# An antibody against a DUF1508 domain-containing protein: questions at the interface

## The two sequences and the site

What is being bound? The target is a DUF1508 domain-containing protein from Sphingobacteriales bacterium, and the sequence may be one domain of it.

Target: MPIYRIVFANNTIVSCEEDTQNRPLNTDVYYEKDGQGRLMFAYIKAETFVEAVVMASDLMEQAAKSASLPSKERT

What binds it? An antibody Fv, made of a heavy-chain and a light-chain variable domain, each numbered sequentially from its first residue.

Starting design: VH: EVQLEESGPELVRPGTSVKISCKASGYDFRRTVIGWVKQRPGHGFEWIGDIIIVIDKTTNNEKFRGKAILTADTSSSTAYMQLSSLTSEDSAVYFCARSIDPGEPIDYWGQGTSVTVSS VL: DIVLTQAAFSNPVTLGASASISCRSSKSLLDSRGKNKLYWYLQKPGQSPQLLIYQGSNRFSGAPDRFSGSGSGTDFTLRISRVEAEDVGVYYCAQGLEDLITFGGGTKLEIK

This is the structural model for those sequences.
């Protein structure tokens, strides 16, 4: 299953590209946040580009809902 | 079942604009690309452009820059194409088209919208 | 732009015979994964187009098994075994290799 690298900025998806480095991924979604709790990037296992972007969009929505609670950096 | 239902036929004057709608049902509208295709009698098909719904990203054929504007409304599962500054060259059948991903084939087509520009 | 070339008419065929429709691309349609980004559509009279073949040779769900695609790179063929009256229409090839989707001019299947 392809892995996509998604870059975030200003609560938007800036880029989504297939990761050709064959990065090992323990979960379907891995992400990191900056020191202010904003999403920086994610690695997402998905069959298609559109599916990866939908999953990234859902991740941003979940992060917004959890702004007042501790968030997990892994799913 | 996946369905794409386009708005009805349009008879319009030169120099005006028209907006065609394409309502999707039977699947998650966010998980697709919606494209638009022009068919004139005897001329085959021309790809106008498409929109990746979830990020509202459009790609337009350069031939249609300034002619066609593509938008979508996720709350109503509807895509739109607005054609402006209409001339007789814009008289055609216009199809909305679904694909699962950029560069993937169109797996579902709308029924087509006939636009007739007459002076 | 990638140009796809088709003859406007097929050789007329009798019902039950085989037909072949050719499509030639101005540029190789192999992507970086070795997949041919070439698709075949049928538009029956008065209907919207329907997908028959994707990636050059893969039959789309619901397409009759008498339709087959072959070829690679720049030259592609759609074959119809045991042609039926319902197969009448215009067959288009299309490419999805580049952002700009392009279509062949279409080939009308004729039954004599």

Structures and binding outcomes alike are computed here, and no experiment has yet tested them.

Where do the two meet? Mostly on one helix of the target. Phe49, Val50, Val53 and Val54 offer a nonpolar surface, with Ser57 and the acidic Glu51 and Asp58 close by. Thr48 sits in the loop just before the helix, and Glu18 lies on a strand.

How does the starting antibody use this surface? In the model, heavy-chain Ile52, Val54 and Ile55 of CDR-H2 pack against the target's Phe49, Val53 and Val54. Heavy-chain Arg31 of CDR-H1 lies against Val54, while its neighbor Arg30 forms a salt bridge with Asp58 and a hydrogen bond with Ser57. In CDR-H3, heavy-chain Pro102 packs on Phe49, and the side chain of Asp101 hydrogen-bonds to the backbone of Phe49 and Val50. Light-chain Arg33 adds a salt bridge to Glu18.

## The heavy-chain loops around Val50

What happens when heavy-chain Ile100, in CDR-H3 at the margin of the target's Val50, becomes leucine, I100L? Predicted binding is stronger, and the mutation joins the running best. Isoleucine has only a marginal contact with Val50; leucine keeps it and adds an equally light one with Thr48. The two side chains match in size and polarity, so the small shift in contacts is at best a partial explanation.

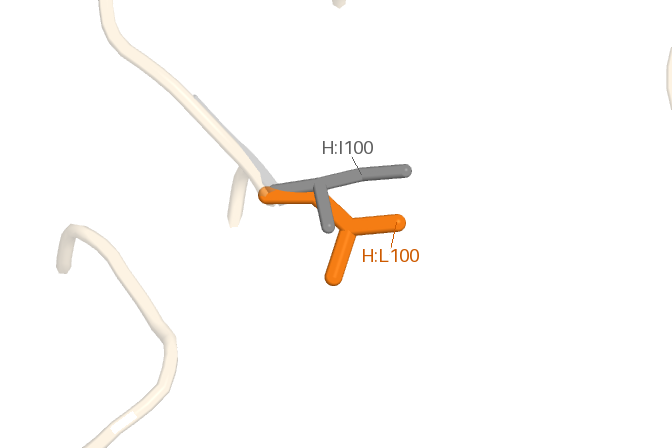
Heavy-chain I100L in close-up, with the old side chain in gray, the new one in orange and no target residue (blue elsewhere) near enough to be drawn. Only one of the repeated predictions is pictured each time, with dashes for its possible hydrogen bonds; some don't hold up in repeat predictions, and the text doesn't count them.

What if heavy-chain Asp56, in CDR-H2 but without a lasting contact to the target, becomes glycine, D56G? This too is predicted to boost binding, and it is carried forward. Neither residue holds on to anything on the target, so the contacts do not account for the gain. The change removes a negative charge from a loop facing a partly acidic helix, which may help, but that is only an inference.

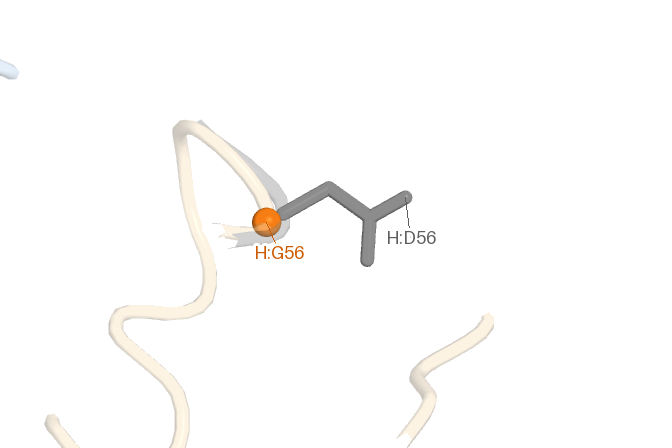
Heavy-chain D56G in close-up, with no target residue near enough to be drawn.

Can heavy-chain Thr32, in CDR-H1 at the edge of Val50, take an aromatic ring, T32F? The modelled interface deteriorates, and the running best stays as it is. Phenylalanine touches Val50 as lightly as threonine did. Around it, heavy-chain Leu100 gains packing on Thr48, but Pro102 gives up its packing on Phe49. The bulk of the ring may be disturbing its neighbors.

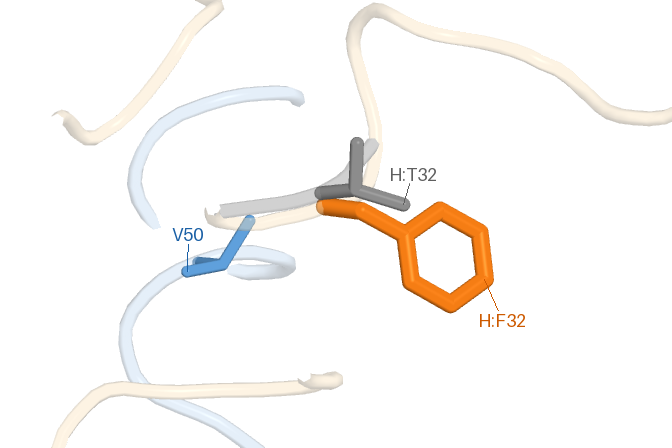
Heavy-chain T32F in close-up, with the target's Val50.

## CDR-H2 and its neighbors along the helix

Does it matter which branched side chain heavy-chain position 52 carries, in the middle of CDR-H2, as in I52L? Hardly: predicted binding is essentially unchanged, and the mutation is not kept. Isoleucine packs on the target's Phe49, whereas leucine turns to Val50 and Val53. One nonpolar contact is exchanged for others, which plausibly explains the even result.

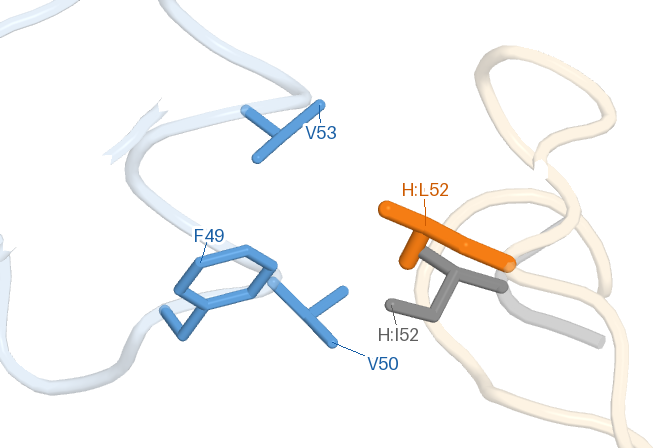
Heavy-chain I52L in close-up, with the target's Phe49, Val50 and Val53.

And if the same heavy-chain residue becomes tyrosine, I52Y? This is predicted to be very harmful, and it is set aside. Isoleucine's packing on Phe49 is gone, and the model finds no reliable placement for the new side chain. Tyrosine is larger and carries a polar hydroxyl, so it probably suits this nonpolar spot poorly.

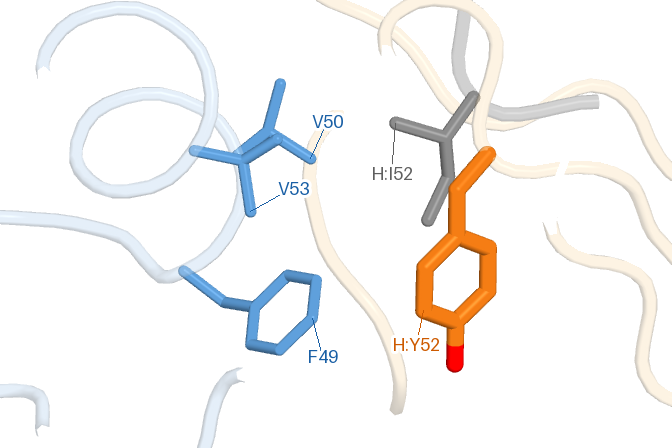
Heavy-chain I52Y in close-up, with the target's Phe49, Val50 and Val53.

Would a large aromatic residue serve better at heavy-chain position 54, where valine rests on the target's Val53 and Val54, as V54W? Predicted binding is far weaker, and the running best is unchanged. Valine's two contacts give way to a tryptophan whose position the model cannot settle. Sheer size is the likely problem.

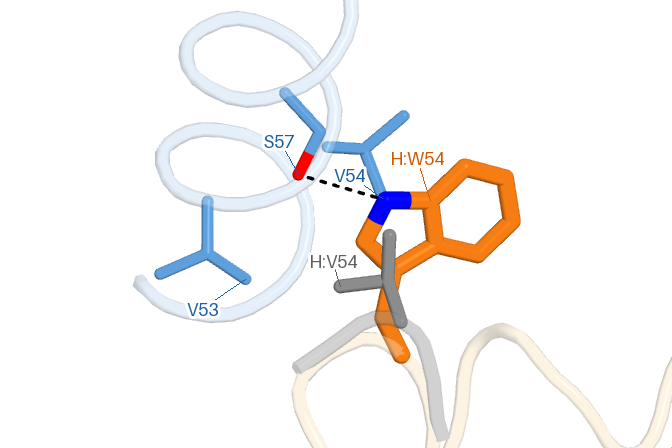
Heavy-chain V54W in close-up, with the target's Val53, Val54 and Ser57.

What do two changes do together, one to heavy-chain Arg31 in CDR-H1 and one to Ile55 in CDR-H2, R31L/I55M? The pair is predicted to diminish binding and is not carried forward. On paper the packing looks fuller: Leu31 lies against Glu51 and Val54, Met55 reaches Phe49 as well as Val53, and Arg30 gains Val54. Against that, Ile52 loses Phe49. Removing a positive charge beside the acidic Glu51 may also cost something, though this round cannot divide the blame between the two mutations.

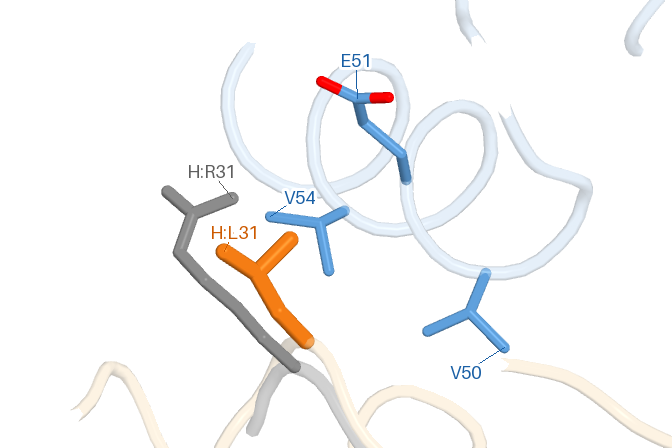
Heavy-chain R31L in close-up, with the target's Val50, Glu51 and Val54.

How does the interface respond when heavy-chain Val54 becomes proline and Leu100, across in CDR-H3, becomes aspartate, V54P/L100D? Predicted binding falls sharply, so neither mutation is kept. Val54 had packed on the target's Val53 and Val54, and Leu100 had grazed Val50; both replacements are left without a dependable position. A charged aspartate is an unlikely match for nonpolar Val50, but the two effects cannot be separated.

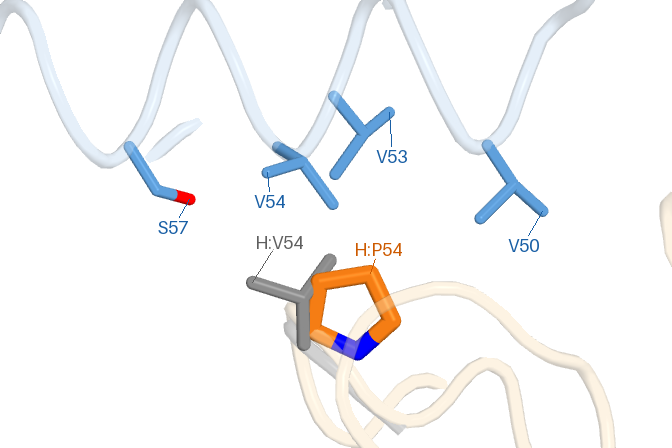
Heavy-chain V54P in close-up, with the target's Val50, Val53, Val54 and Ser57.

## Val50 and Phe49 between the loops

Can a longer side chain at heavy-chain position 33, in CDR-H1, make more of the target's Val50, as V33M? The modelled interface improves, and methionine enters the running best. Valine has only a glancing contact with Val50, while methionine packs on it properly. The likely reason is simple: a longer, still nonpolar side chain covers more of a nonpolar neighbor.

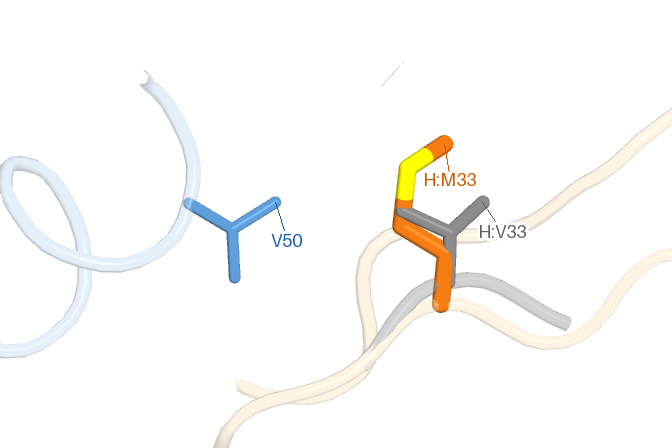
Heavy-chain V33M in close-up, with the target's Val50.

What follows when two CDR-H2 residues change at once, heavy-chain Ile52 to threonine and Val54 to isoleucine, I52T/V54I? The combination is predicted to be badly harmful, and it goes no further. Ile54 keeps the contacts with Val53 and Val54 and adds Ser57, yet Thr52 retains only a faint touch on Phe49. The smaller, more polar threonine is the more plausible culprit, but the round does not isolate it.

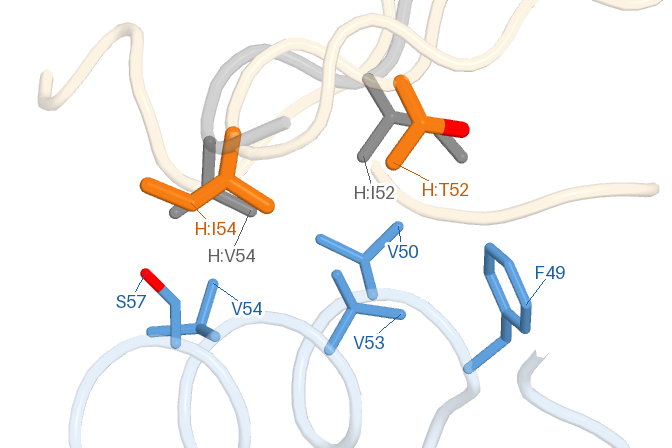
Heavy-chain I52T/V54I in close-up, with the target's Phe49, Val50, Val53, Val54 and Ser57.

Does CDR-H3 tolerate more polar side chains on both sides of heavy-chain Asp101, with L100Y/P102N? Predicted binding is much weaker, and the running best holds. Tyr100 merely brushes Thr48 and Val50, little different from leucine's light touch. At position 102, proline's packing on Phe49 shrinks to a marginal contact. Polar asparagine may be a poor partner for that aromatic ring, although either mutation could be contributing.

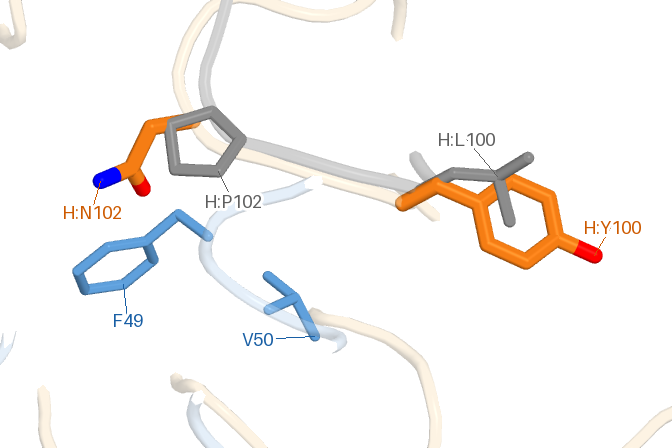
Heavy-chain L100Y/P102N in close-up, with the target's Phe49 and Val50.

## The CDR-H3 stretch beside Phe49

What does heavy-chain Asp101 contribute, if it is exchanged for tyrosine, D101Y? A great deal, it seems: the mutation is predicted to diminish binding severely and is rejected. Aspartate packs on Thr48 and Phe49, and its side chain hydrogen-bonds to the backbone of Phe49 and Val50. Tyrosine has no trustworthy placement and shows none of this. The loss of the small acidic group is the probable cause.

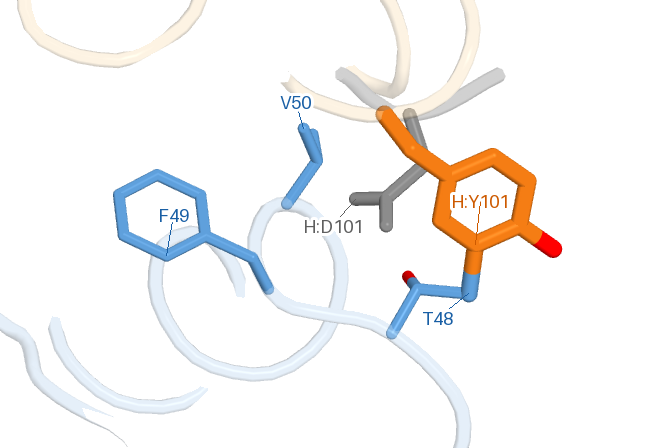
Heavy-chain D101Y in close-up, with the target's Thr48, Phe49 and Val50.

Is proline acceptable next door, at heavy-chain position 100, as L100P? Predicted binding is weaker, so leucine remains. Both residues touch Val50 only slightly, which means the contacts do not explain the drop. Proline's rigidity may disturb the loop that positions Asp101, but the model does not show this directly.

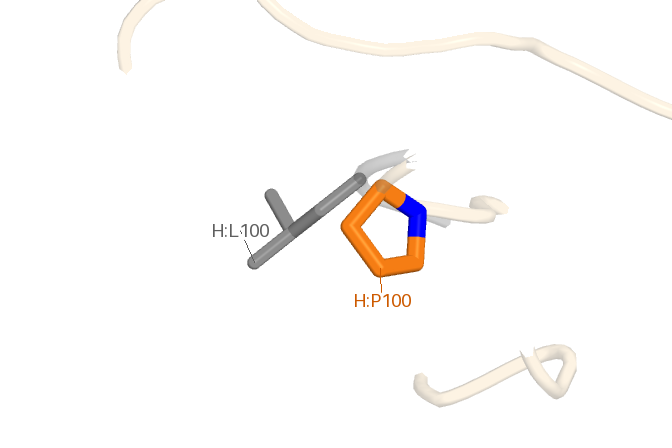
Heavy-chain L100P in close-up, with no target residue near enough to be drawn.

What if that proline is joined by a leucine at heavy-chain position 31, R31L/L100P? The modelled interface deteriorates greatly, and the pair is dropped. Leu31 packs on Val54 just as arginine does, and Pro100 still only skims Val50. Since L100P alone, in the same running best, is less damaging, R31L appears to add a cost of its own in this setting. Losing the positive charge near an acidic patch is a reasonable explanation.

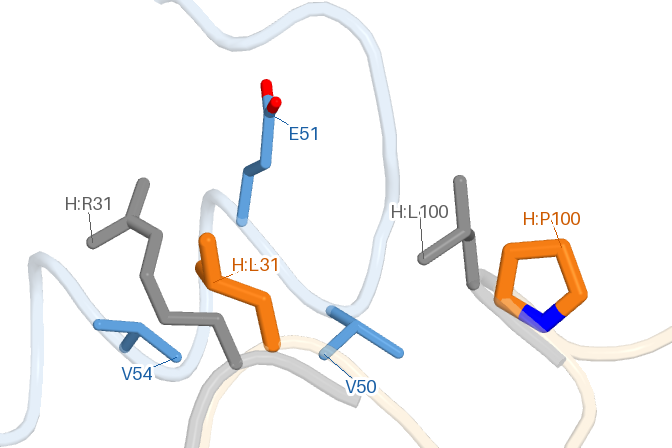
Heavy-chain R31L/L100P in close-up, with the target's Val50, Glu51 and Val54.

Would a compact nonpolar residue do at heavy-chain position 101, D101V? No: predicted binding is again far weaker, and aspartate stays. Valine, like tyrosine before it, has no reliable position, and the hydrogen bonds to the backbone of Phe49 and Val50 are absent. As valine is not bulky, size alone is unlikely to explain both results; the missing acidic group fits each of them.

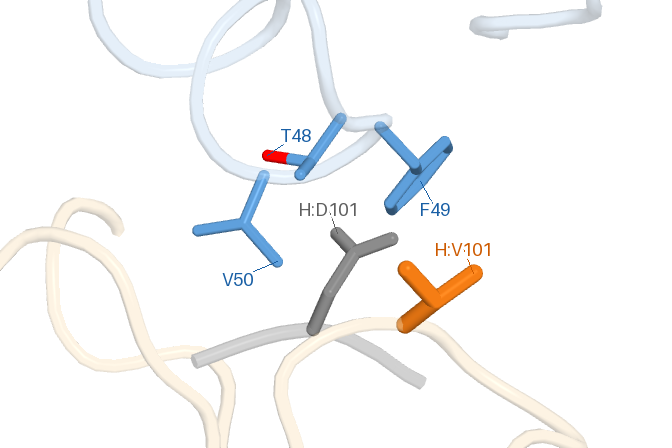
Heavy-chain D101V in close-up, with the target's Thr48, Phe49 and Val50.

## CDR-H1, CDR-H2 and the far end of CDR-H3

What happens when heavy-chain Asp28, a CDR-H1 residue with no lasting target contact, becomes glutamate while Ile52 becomes leucine, D28E/I52L? Predicted binding is stronger, and both mutations are carried forward. Glu28 finds no steady partner either. Leu52 exchanges Phe49 for Val50 and Val53, and heavy-chain Asp101 now packs on Val50 as well. I52L alone made no difference earlier, but that was before Met33 arrived, so the credit cannot be assigned to either change.

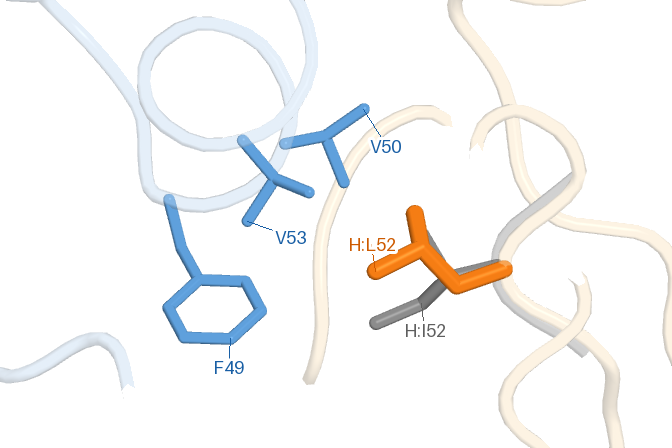
Heavy-chain I52L in close-up, with the target's Phe49, Val50 and Val53.

Can heavy-chain Arg30, which holds the target's Asp58 from CDR-H1, be replaced by an uncharged polar residue, R30Q? This is predicted to be very harmful, and arginine is retained. The salt bridge with Asp58 disappears, leaving glutamine with a faint contact to Val54. Glutamine has no positive charge with which to answer the acid, which probably accounts for much of the loss.

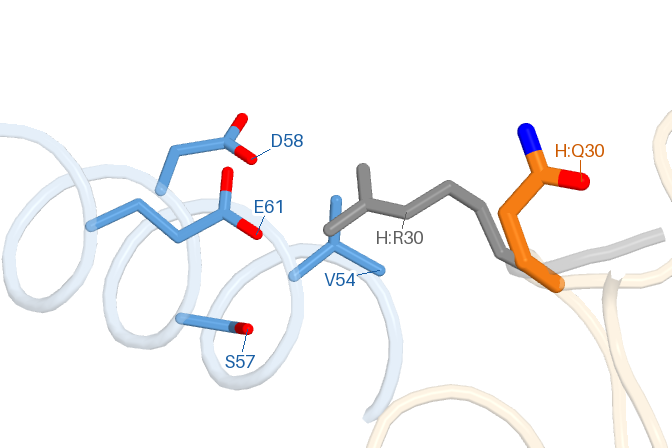
Heavy-chain R30Q in close-up, with the target's Val54, Ser57, Asp58 and Glu61.

Does a change at heavy-chain Ile106, in the part of CDR-H3 away from the target, register at all, as I106L? It is predicted to be harmless, with binding about level, and the running best stands. Neither side chain has a steady target contact. Heavy-chain Asp101 does lose its packing on Val50, yet that shift barely shows in the prediction.

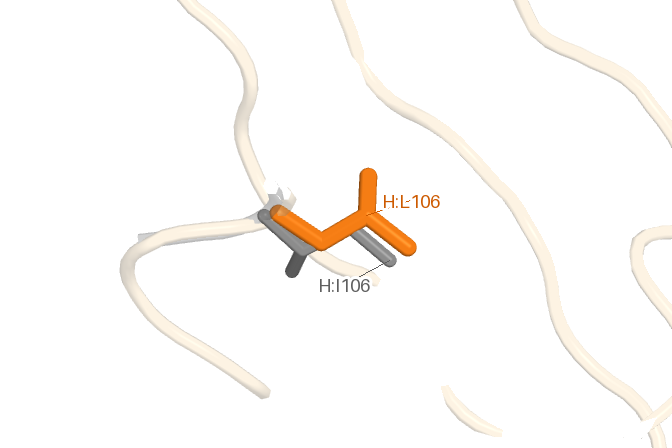
Heavy-chain I106L in close-up, with no target residue near enough to be drawn.

## The whole interface

Which design finishes as the best? It is the one carrying D28E, V33M, I52L, D56G and I100L, all in the heavy chain. Its predicted binding is far stronger than that of the starting design, though confidence in the modelled interface is only moderate.

Final design: VH: EVQLEESGPELVRPGTSVKISCKASGYEFRRTMIGWVKQRPGHGFEWIGDILIVIGKTTNNEKFRGKAILTADTSSSTAYMQLSSLTSEDSAVYFCARSLDPGEPIDYWGQGTSVTVSS VL: DIVLTQAAFSNPVTLGASASISCRSSKSLLDSRGKNKLYWYLQKPGQSPQLLIYQGSNRFSGAPDRFSGSGSGTDFTLRISRVEAEDVGVYYCAQGLEDLITFGGGTKLEIK

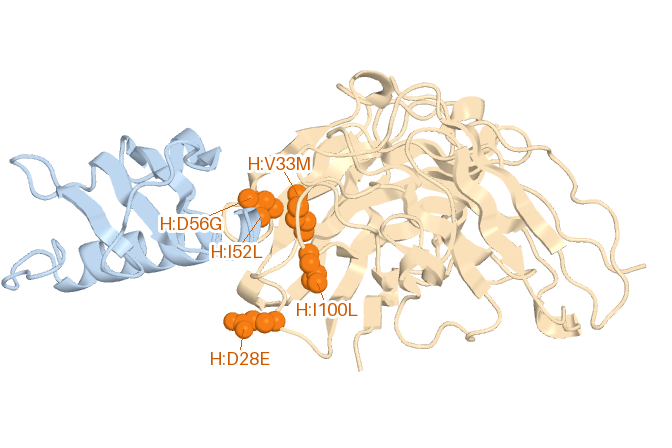
The whole final complex, with the target in pale blue, the binder in pale orange and the side chains that differ from the start as orange spheres.

## What this target wants from a binder

Which positions carry the interface? The predictions point to heavy-chain Asp101 first. Its acidic side chain meets the backbone of Phe49 and Val50, and neither tyrosine nor valine replaces it. Heavy-chain Arg30 matters similarly for its charge, which pairs with Asp58. Arg31 also looks worth keeping: in the final model it bridges to Glu51 and packs on Val54, and leucine there accompanies weaker predictions, always alongside another mutation.

What belongs over the nonpolar helix face? Medium-sized nonpolar side chains are favored. Methionine at heavy-chain position 33 covers Val50, and leucine or isoleucine suits position 52, where tyrosine is strongly disfavored. Valine is the best residue tried at position 54; tryptophan fails there alone, while proline and isoleucine were seen only in losing pairs. Leucine is preferred at position 100, where proline is worse, and tyrosine and aspartate appear only in poor combinations. Pro102 seems a sound partner for Phe49, though its one replacement was also tested in a pair.

What should be avoided? The predictions advise against bulky aromatics pressed into CDR-H2 or at heavy-chain position 32, and against giving up the charges that answer Asp58 and the helix backbone. They also suggest that residues without direct contact deserve a look: D56G is predicted to help for reasons the contacts leave open, whereas I106L changes little.